The target is small ribosomal subunit protein uS17 from Coxiella burnetii: MNKNEKMVRSLMGTVVSNKMNDTVVVRVERRVKHPKYGKFIKRSTKIHAHDKGNGCQIGDIVTIRECRPISKTKSWTLVKINERAEKVE

The starting binder is a 123-residue nanobody: EVQLLESGGGEVQPGGSLRLSCAASGFSVRDYTMSWYRQAPGKQREWVSVITDDGGAYYAESVKGRFTISRDNAKNTLYLQMSSLRAEDTAVYYCVRTDFDNSGPEAKVKRYWGQGTLVTVKP

Computed backbone of the complex, before any changes:
């Protein structure tokens, strides 16, 4: 693989929408250091990622990574589905 | 220390209702992604519902329209309101806190599970 993936940060989060064409919305939680007290506090945001074929379901735990911009607002892509919300059957 | 204590399970007739509760300690439920999972006899655990830290609620297709996840931040308690119960809803229901660690080069996930509460829907 000739991509610079070791420098590209991957994030894990929960799928919260799959309504858009080839797009999944993933809620990502990060822990950041509190500037005043040095303790870690949580920040979260929604990220739109490319999901060709809309394979994700709401509730899935997925890994996304940054990529070259696919559109004005989409510069993330799905890497894998770590955990399906519903099991096989 | 993180602790999750489910309650509210029991026996119910088809079409009936129950409300499950999950008393949390050691953290604030408002700050975490909180979920309900269930495991029917002889089956694998399956996701039921999630409430994300921004208050968004999401459901498995099998329970959508019948179950409602909510929380009471003042009581530090997660709820699952179940209605129109069916025999296939019989399971042990688990309260789950999901932690994402996105600080390193590889993202990680950890879950904290309650002990579960049994819901039995009689045929």
């Amino acid at each position: 693989m000739n991509k610079n993936e070791k420098m590209v940060r991957s994030l894990m989060g929960t799928v919260v929408s799959n309504k858009m064409n080839d797009t999944v919305v993933v809620r990502v939680e990060r822990r950041v250091k509190h500037p005043k007290y040095g303790k870690f506090i949580k920040r979260s945001t929604k990220i739109h990622a490319h999901d060709k074929g809309n394979g994700c379901q709401i509730g899935d735990i997925v890994t996304i990574r940054e990529c070259r911009p696919i559109s004005k607002t989409k510069s993330w892509t799905l890497v894998k589905i770590n955990e399906r919300a519903e099991k096989v059957e | 220390e993180v602790q999750l204590l489910e309650s509210g399970g029991g026996e119910v007739q088809p079409g009936g209702s129950l409300r499950l509760s999950c008393a949390a300690s050691g953290f604030s439920v408002r700050d975490y992604t909180m979920s309900w999972y269930r495991q029917a006899p002889g089956k694998q655990r399956e996701w039921v519902s999630v409430i994300t830290d921004d208050g968004g609620a999401y459901y498995a297709e099998s329970v959508k329209g019948r179950f409602t996840i909510s929380r009471d931040n003042a009581k530090n308690t997660l709820y699952l309101q179940m209605s129109s119960l069916r025999a296939e809803d019989t399971a042990v229901y688990y309260c789950v806190r999901t932690d994402f660690d996105n600080s390193g080069p590889e993202a990680k996930v950890k879950r904290y599970w309650g002990q579960g509460t049994l819901v039995t829907v009689k045929p």

The site lies mostly on the target's strands. It offers nonpolar side chains (L11, M12, V16, I58, I61) among basic ones (R27, K42, R43, K46) and acidic ones (E29, E83, E86). Numbering runs sequentially along each chain, without an antibody scheme.

All structures and changes in binding described here are computed, not measured. Each design is compared with its parent sequence, the best one up to that point.

## A107P

Set against the starting sequence, A107P is predicted to bind better, and it becomes the parent. In CDR3, A107 rests against target L11 and M12; proline keeps both and adds S10. Its ring offers more surface and restricts the backbone, either of which may help seat the loop.

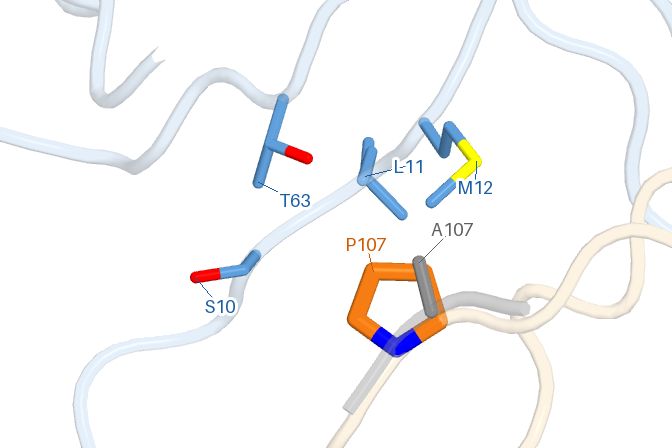
A107P, with the old side chain gray, the new one orange, and target S10, L11, M12 and T63 blue. The close-ups each come from a single predicted structure, whose polar contacts are dashed; the text follows the consensus of the predictions, so the two can differ.

## F100L/S103Q

If F100L/S103Q is applied, predicted binding drops sharply, so the parent stays. In CDR3, F100 lies against target M12, G13, E29 and I61, while S103 has no lasting contact. The variant cannot be placed reliably on the target. Losing the aromatic ring is the likelier cause, though this design does not separate the mutations.

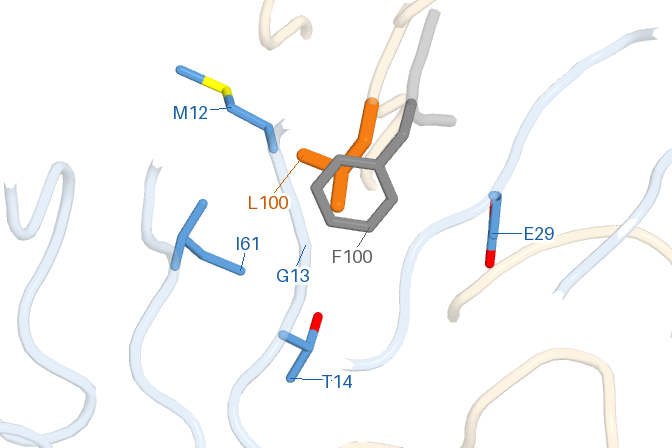
F100L beside target M12, G13, T14, E29 and I61.

## P105F

Where P105F is made, modelled affinity is essentially preserved, and the mutation is not kept. P105 in CDR3 has no steady partner, whereas phenylalanine meets target M7 and forms a backbone-to-backbone hydrogen bond with S10. The contacts do not explain why these additions bring no gain.

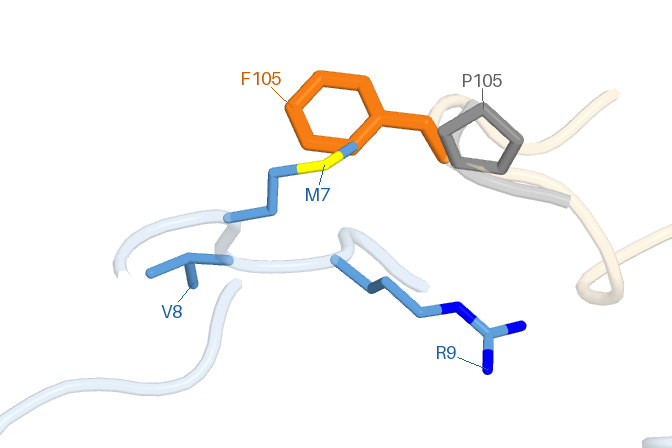
P105F beside target M7, V8 and R9.

## F100S

In our computational screen, F100S is predicted to weaken binding greatly, and it is dropped. No reliable bound arrangement emerges. A small polar serine cannot cover target M12, G13, E29 and I61 as the ring does, which suggests that F100 anchors CDR3.

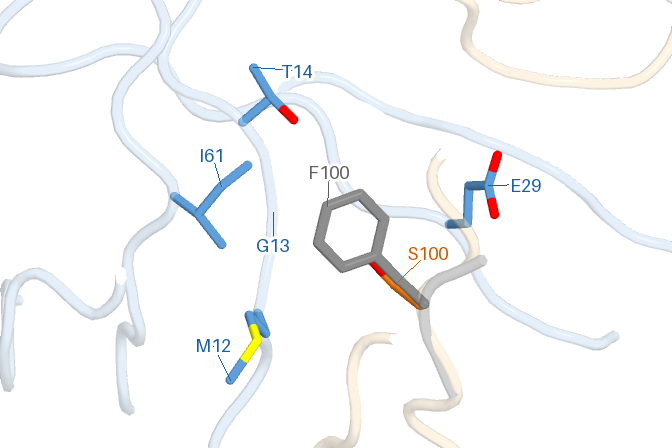
F100S with target M12, G13, T14, E29 and I61.

## T52D/P107N

T52D/P107N should, by prediction, bind less tightly than the parent sequence, which is retained. In CDR2, D52 keeps threonine's contact with target R27 and adds a salt bridge to K46. Binder N107 still touches target L11 and M12 and now hydrogen-bonds to S10.

The binder also shifts, gaining contacts elsewhere while its D54 loses a salt bridge to target R27. The new polar bonds may not repay that rearrangement or the loss of proline, but neither mutation can be singled out.

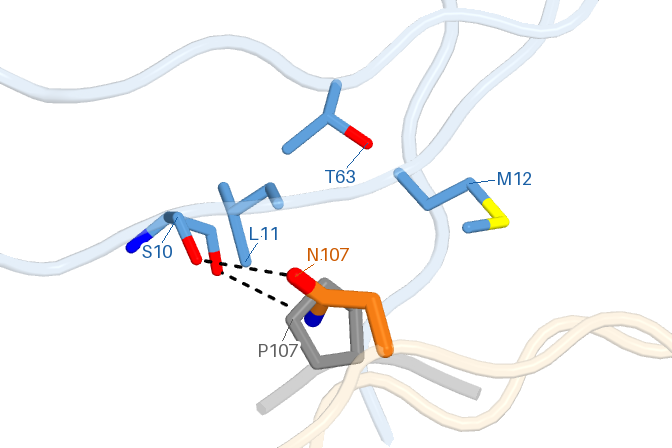
P107N near target S10, L11, M12 and T63.

## T52F

T52F is expected to improve binding, and it joins A107P in the parent sequence. Threonine reaches only target R27, while phenylalanine spans T14, V16 and R27. The ring probably helps by covering nonpolar surface beside the arginine. Neighbouring binder D53 loses its salt bridge to target R27 but also escapes the like charge of E29.

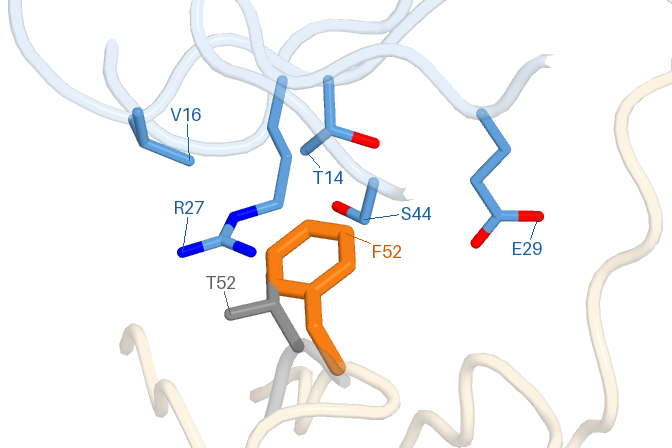
T52F among target T14, V16, R27, E29 and S44.

## Y32I/D53W

Compared with the parent sequence, Y32I/D53W has inferior predicted binding and is set aside. Position 32 in CDR1 only grazes target K42 with either residue. In CDR2, tryptophan settles against target S44, which aspartate hardly reaches. Binder A60 and F100 lose contact with target E86 and E29 respectively, so accommodating the pair may disturb the wider fit.

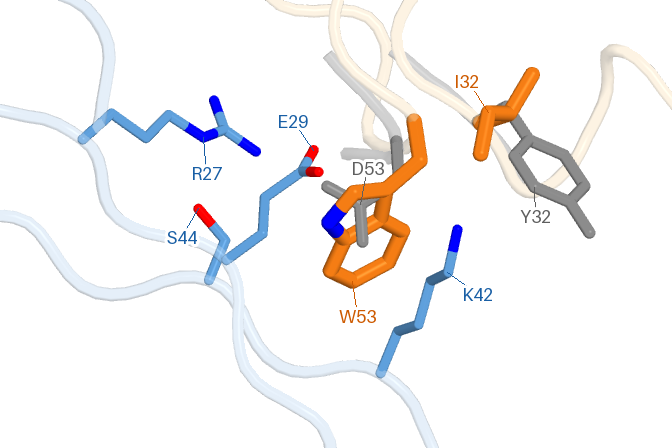
Y32I/D53W near target R27, E29, K42 and S44.

## Y59H

With Y59H applied, computed binding stays about flat, and the parent is unchanged. Both tyrosine and histidine at this CDR2 position merely brush target I58, so there appears to be little to gain or lose.

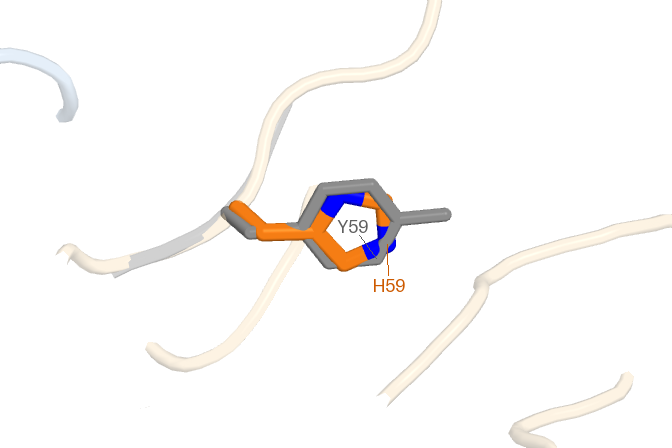
Y59H, with no target residue close enough to be drawn.

## F52T/R111L

Where F52T/R111L is made, predicted affinity falls, and neither mutation is kept. Threonine gives up target T14 and V16, undoing the earlier gain at position 52. In CDR3, leucine trades the R111 salt bridge to target E83 for a glancing contact with I61. The reversion could account for the decline, leaving the value of that bridge uncertain.

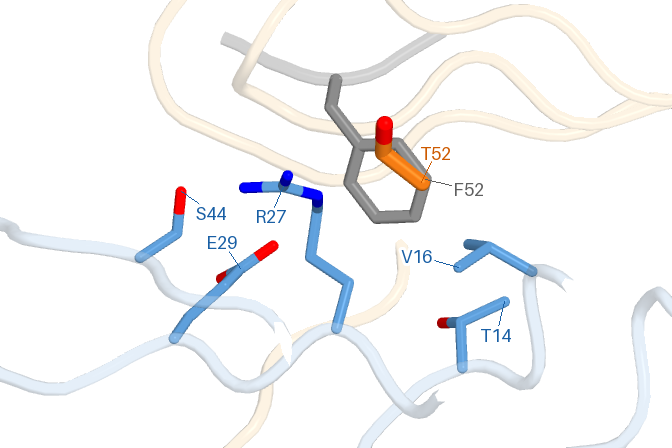
F52T beside target T14, V16 and R27.

## Y32N/V109F

Our screen predicts that Y32N/V109F strengthens binding, and both mutations are carried forward. Position 32 remains at the fringe of target K42. In CDR3, V109 touches only target M12, whereas phenylalanine also reaches I61, extending coverage of the patch that binder F100 occupies.

Elsewhere, binder D99 gains a salt bridge to target K42 and binder D53 meets target R43, although binder R97 approaches the like charge of K42 and contacts with target E86 are lost. Added nonpolar packing is a plausible reason for the gain, but neither mutation is tested alone.

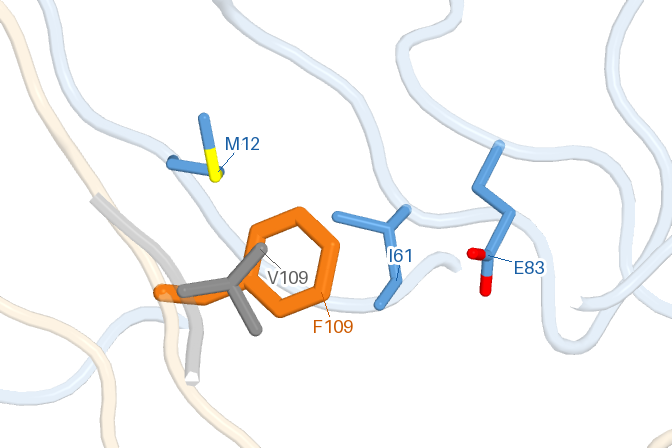
V109F with target M12, I61 and E83.

## G56E/Y58R

G56E/Y58R is expected to bind about as well as the parent sequence, which stays. In CDR2, G56 scarcely reaches target R27, while glutamate forms salt bridges with R27 and K46. Binder R58 keeps tyrosine's contact with target V16, hydrogen-bonds to its backbone and touches I58, but sits near positive K46. Repulsion and the cost of stripping water from charges may cancel the gains.

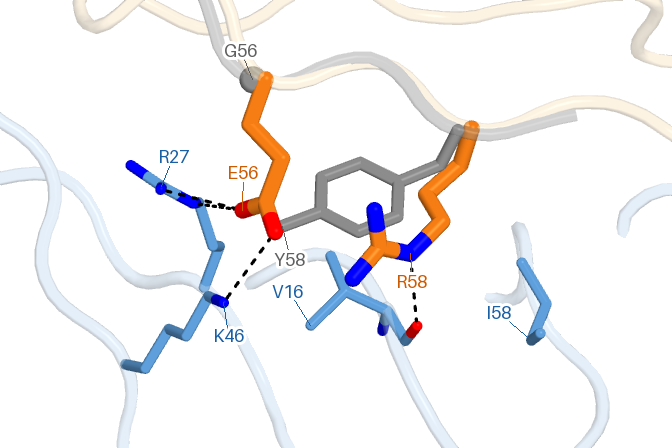
G56E/Y58R among target V16, R27, K46 and I58.

## N102I

N102I is expected to leave binding much as it is and is not adopted. Both CDR3 side chains touch target L11, but isoleucine loses the hydrogen bonds to the M12 and E29 backbone. Binder N32 meanwhile gains one to target K42. The lost bonds seem either modest in value or compensated.

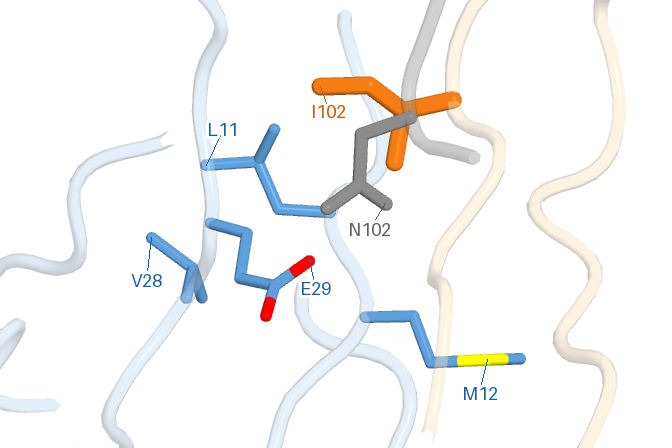
N102I beside target L11, M12, V28 and E29.

## F52Q

Set against the parent sequence, F52Q shows weaker computed binding, so F52 stays. Glutamine retains target R27 but loses T14 and V16. As with threonine, touching the arginine alone appears insufficient to match the ring.

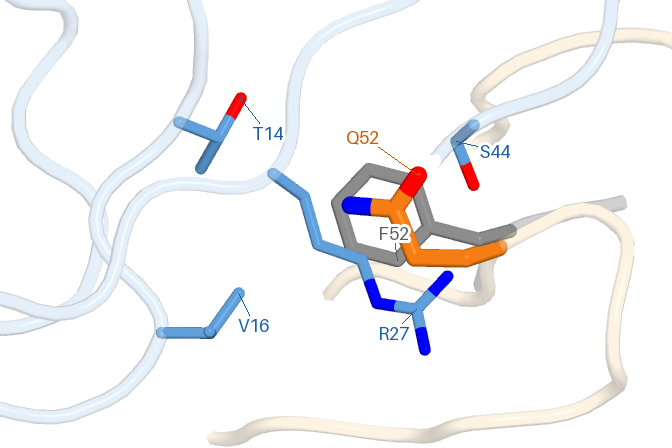
F52Q near target T14, V16, R27 and S44.

## F52D/D53I

If F52D/D53I is applied, predicted binding goes down steeply, and the pair is discarded. D52 forms a salt bridge with target R27 but abandons T14 and V16. Binder I53 lies against target E29, K42, R43 and S44, without aspartate's salt bridge to R43 or hydrogen bonds to S44. The pair puts charge by a partly nonpolar patch and hydrocarbon on a polar one, and both may contribute.

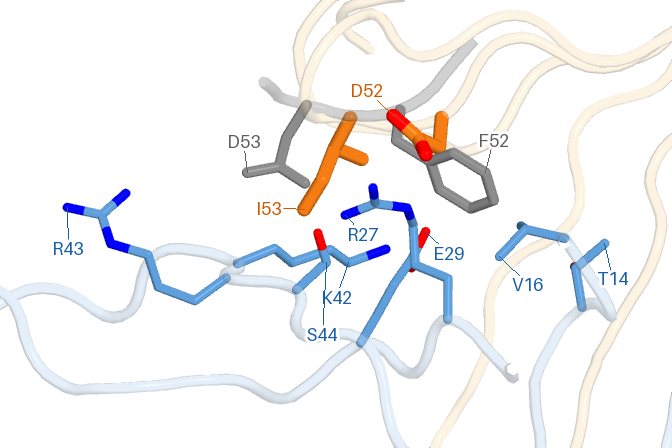
F52D/D53I among target T14, V16, R27, E29, K42, R43 and S44.

## F100Y

With F100Y, modelled affinity holds roughly level, and the parent keeps phenylalanine. Tyrosine preserves the contacts with target M12, G13, E29 and I61, adding a hydrogen bond to T14 and another from its backbone to E29. Taken with the serine and leucine variants, this suggests that the ring matters more than the extra bonds.

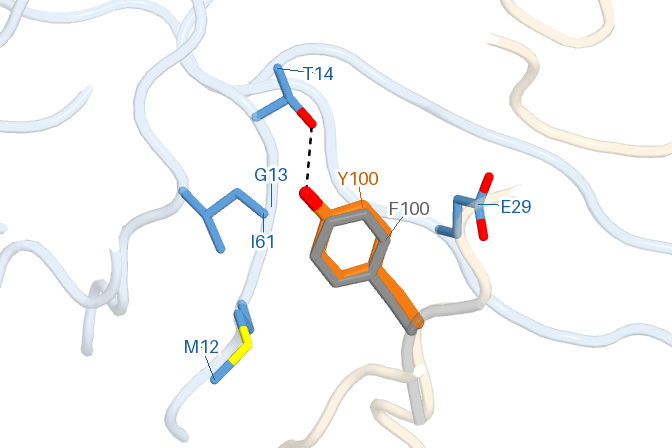
F100Y against target M12, G13, T14, E29 and I61.

## F52L

In our screen, F52L is predicted to weaken binding and is not kept. Leucine touches target T14 and R27 but misses V16, and binder D53 exchanges some contacts at target R43 and S44 for a salt bridge to R27. Nonpolar character alone seems unable to replace the reach and flat face of phenylalanine.

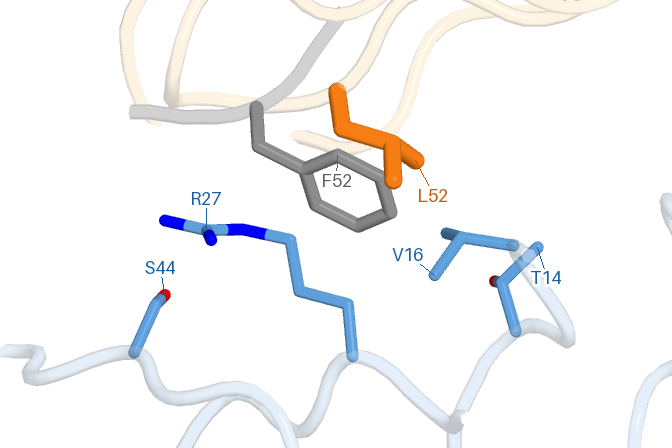
F52L with target T14, V16, R27 and S44.

## The overall best design

The best design carries Y32N/T52F/A107P/V109F. It is predicted to bind far better than the start, with a confidently modelled interface.

Its sequence is: EVQLLESGGGEVQPGGSLRLSCAASGFSVRDNTMSWYRQAPGKQREWVSVIFDDGGAYYAESVKGRFTISRDNAKNTLYLQMSSLRAEDTAVYYCVRTDFDNSGPEPKFKRYWGQGTLVTVKP

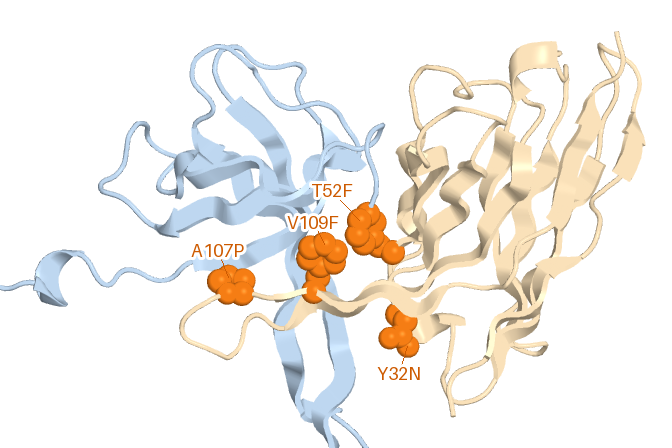
The whole final complex, with the target pale blue, the binder pale orange and the side chains of Y32N/T52F/A107P/V109F as orange spheres.

## What this target wants

The predictions favor aromatic rings on two patches. Binder position 100 takes phenylalanine or tyrosine over target M12, G13, E29 and I61. Binder position 52 does best with phenylalanine across target T14, V16 and R27. Proline is favored at binder 107, against target S10 to M12, and F109 extends the nonpolar cover, though its benefit is seen only together with N32.

Around these, the best model pairs binder D31 and D53 with target R43, D54 with target R27, D99 with target K42, and R111 with target E83. Framework W47 rests on target I58, G59 and A85. The individual worth of these contacts is not isolated.

The predictions argue against non-aromatic replacements at 52 and 100 and, less firmly, against hydrophobic residues at 53, which appear only in paired mutations. Extra hydrogen bonds or salt bridges are no assurance of better predicted binding, so the aromatic packing is the first thing to preserve.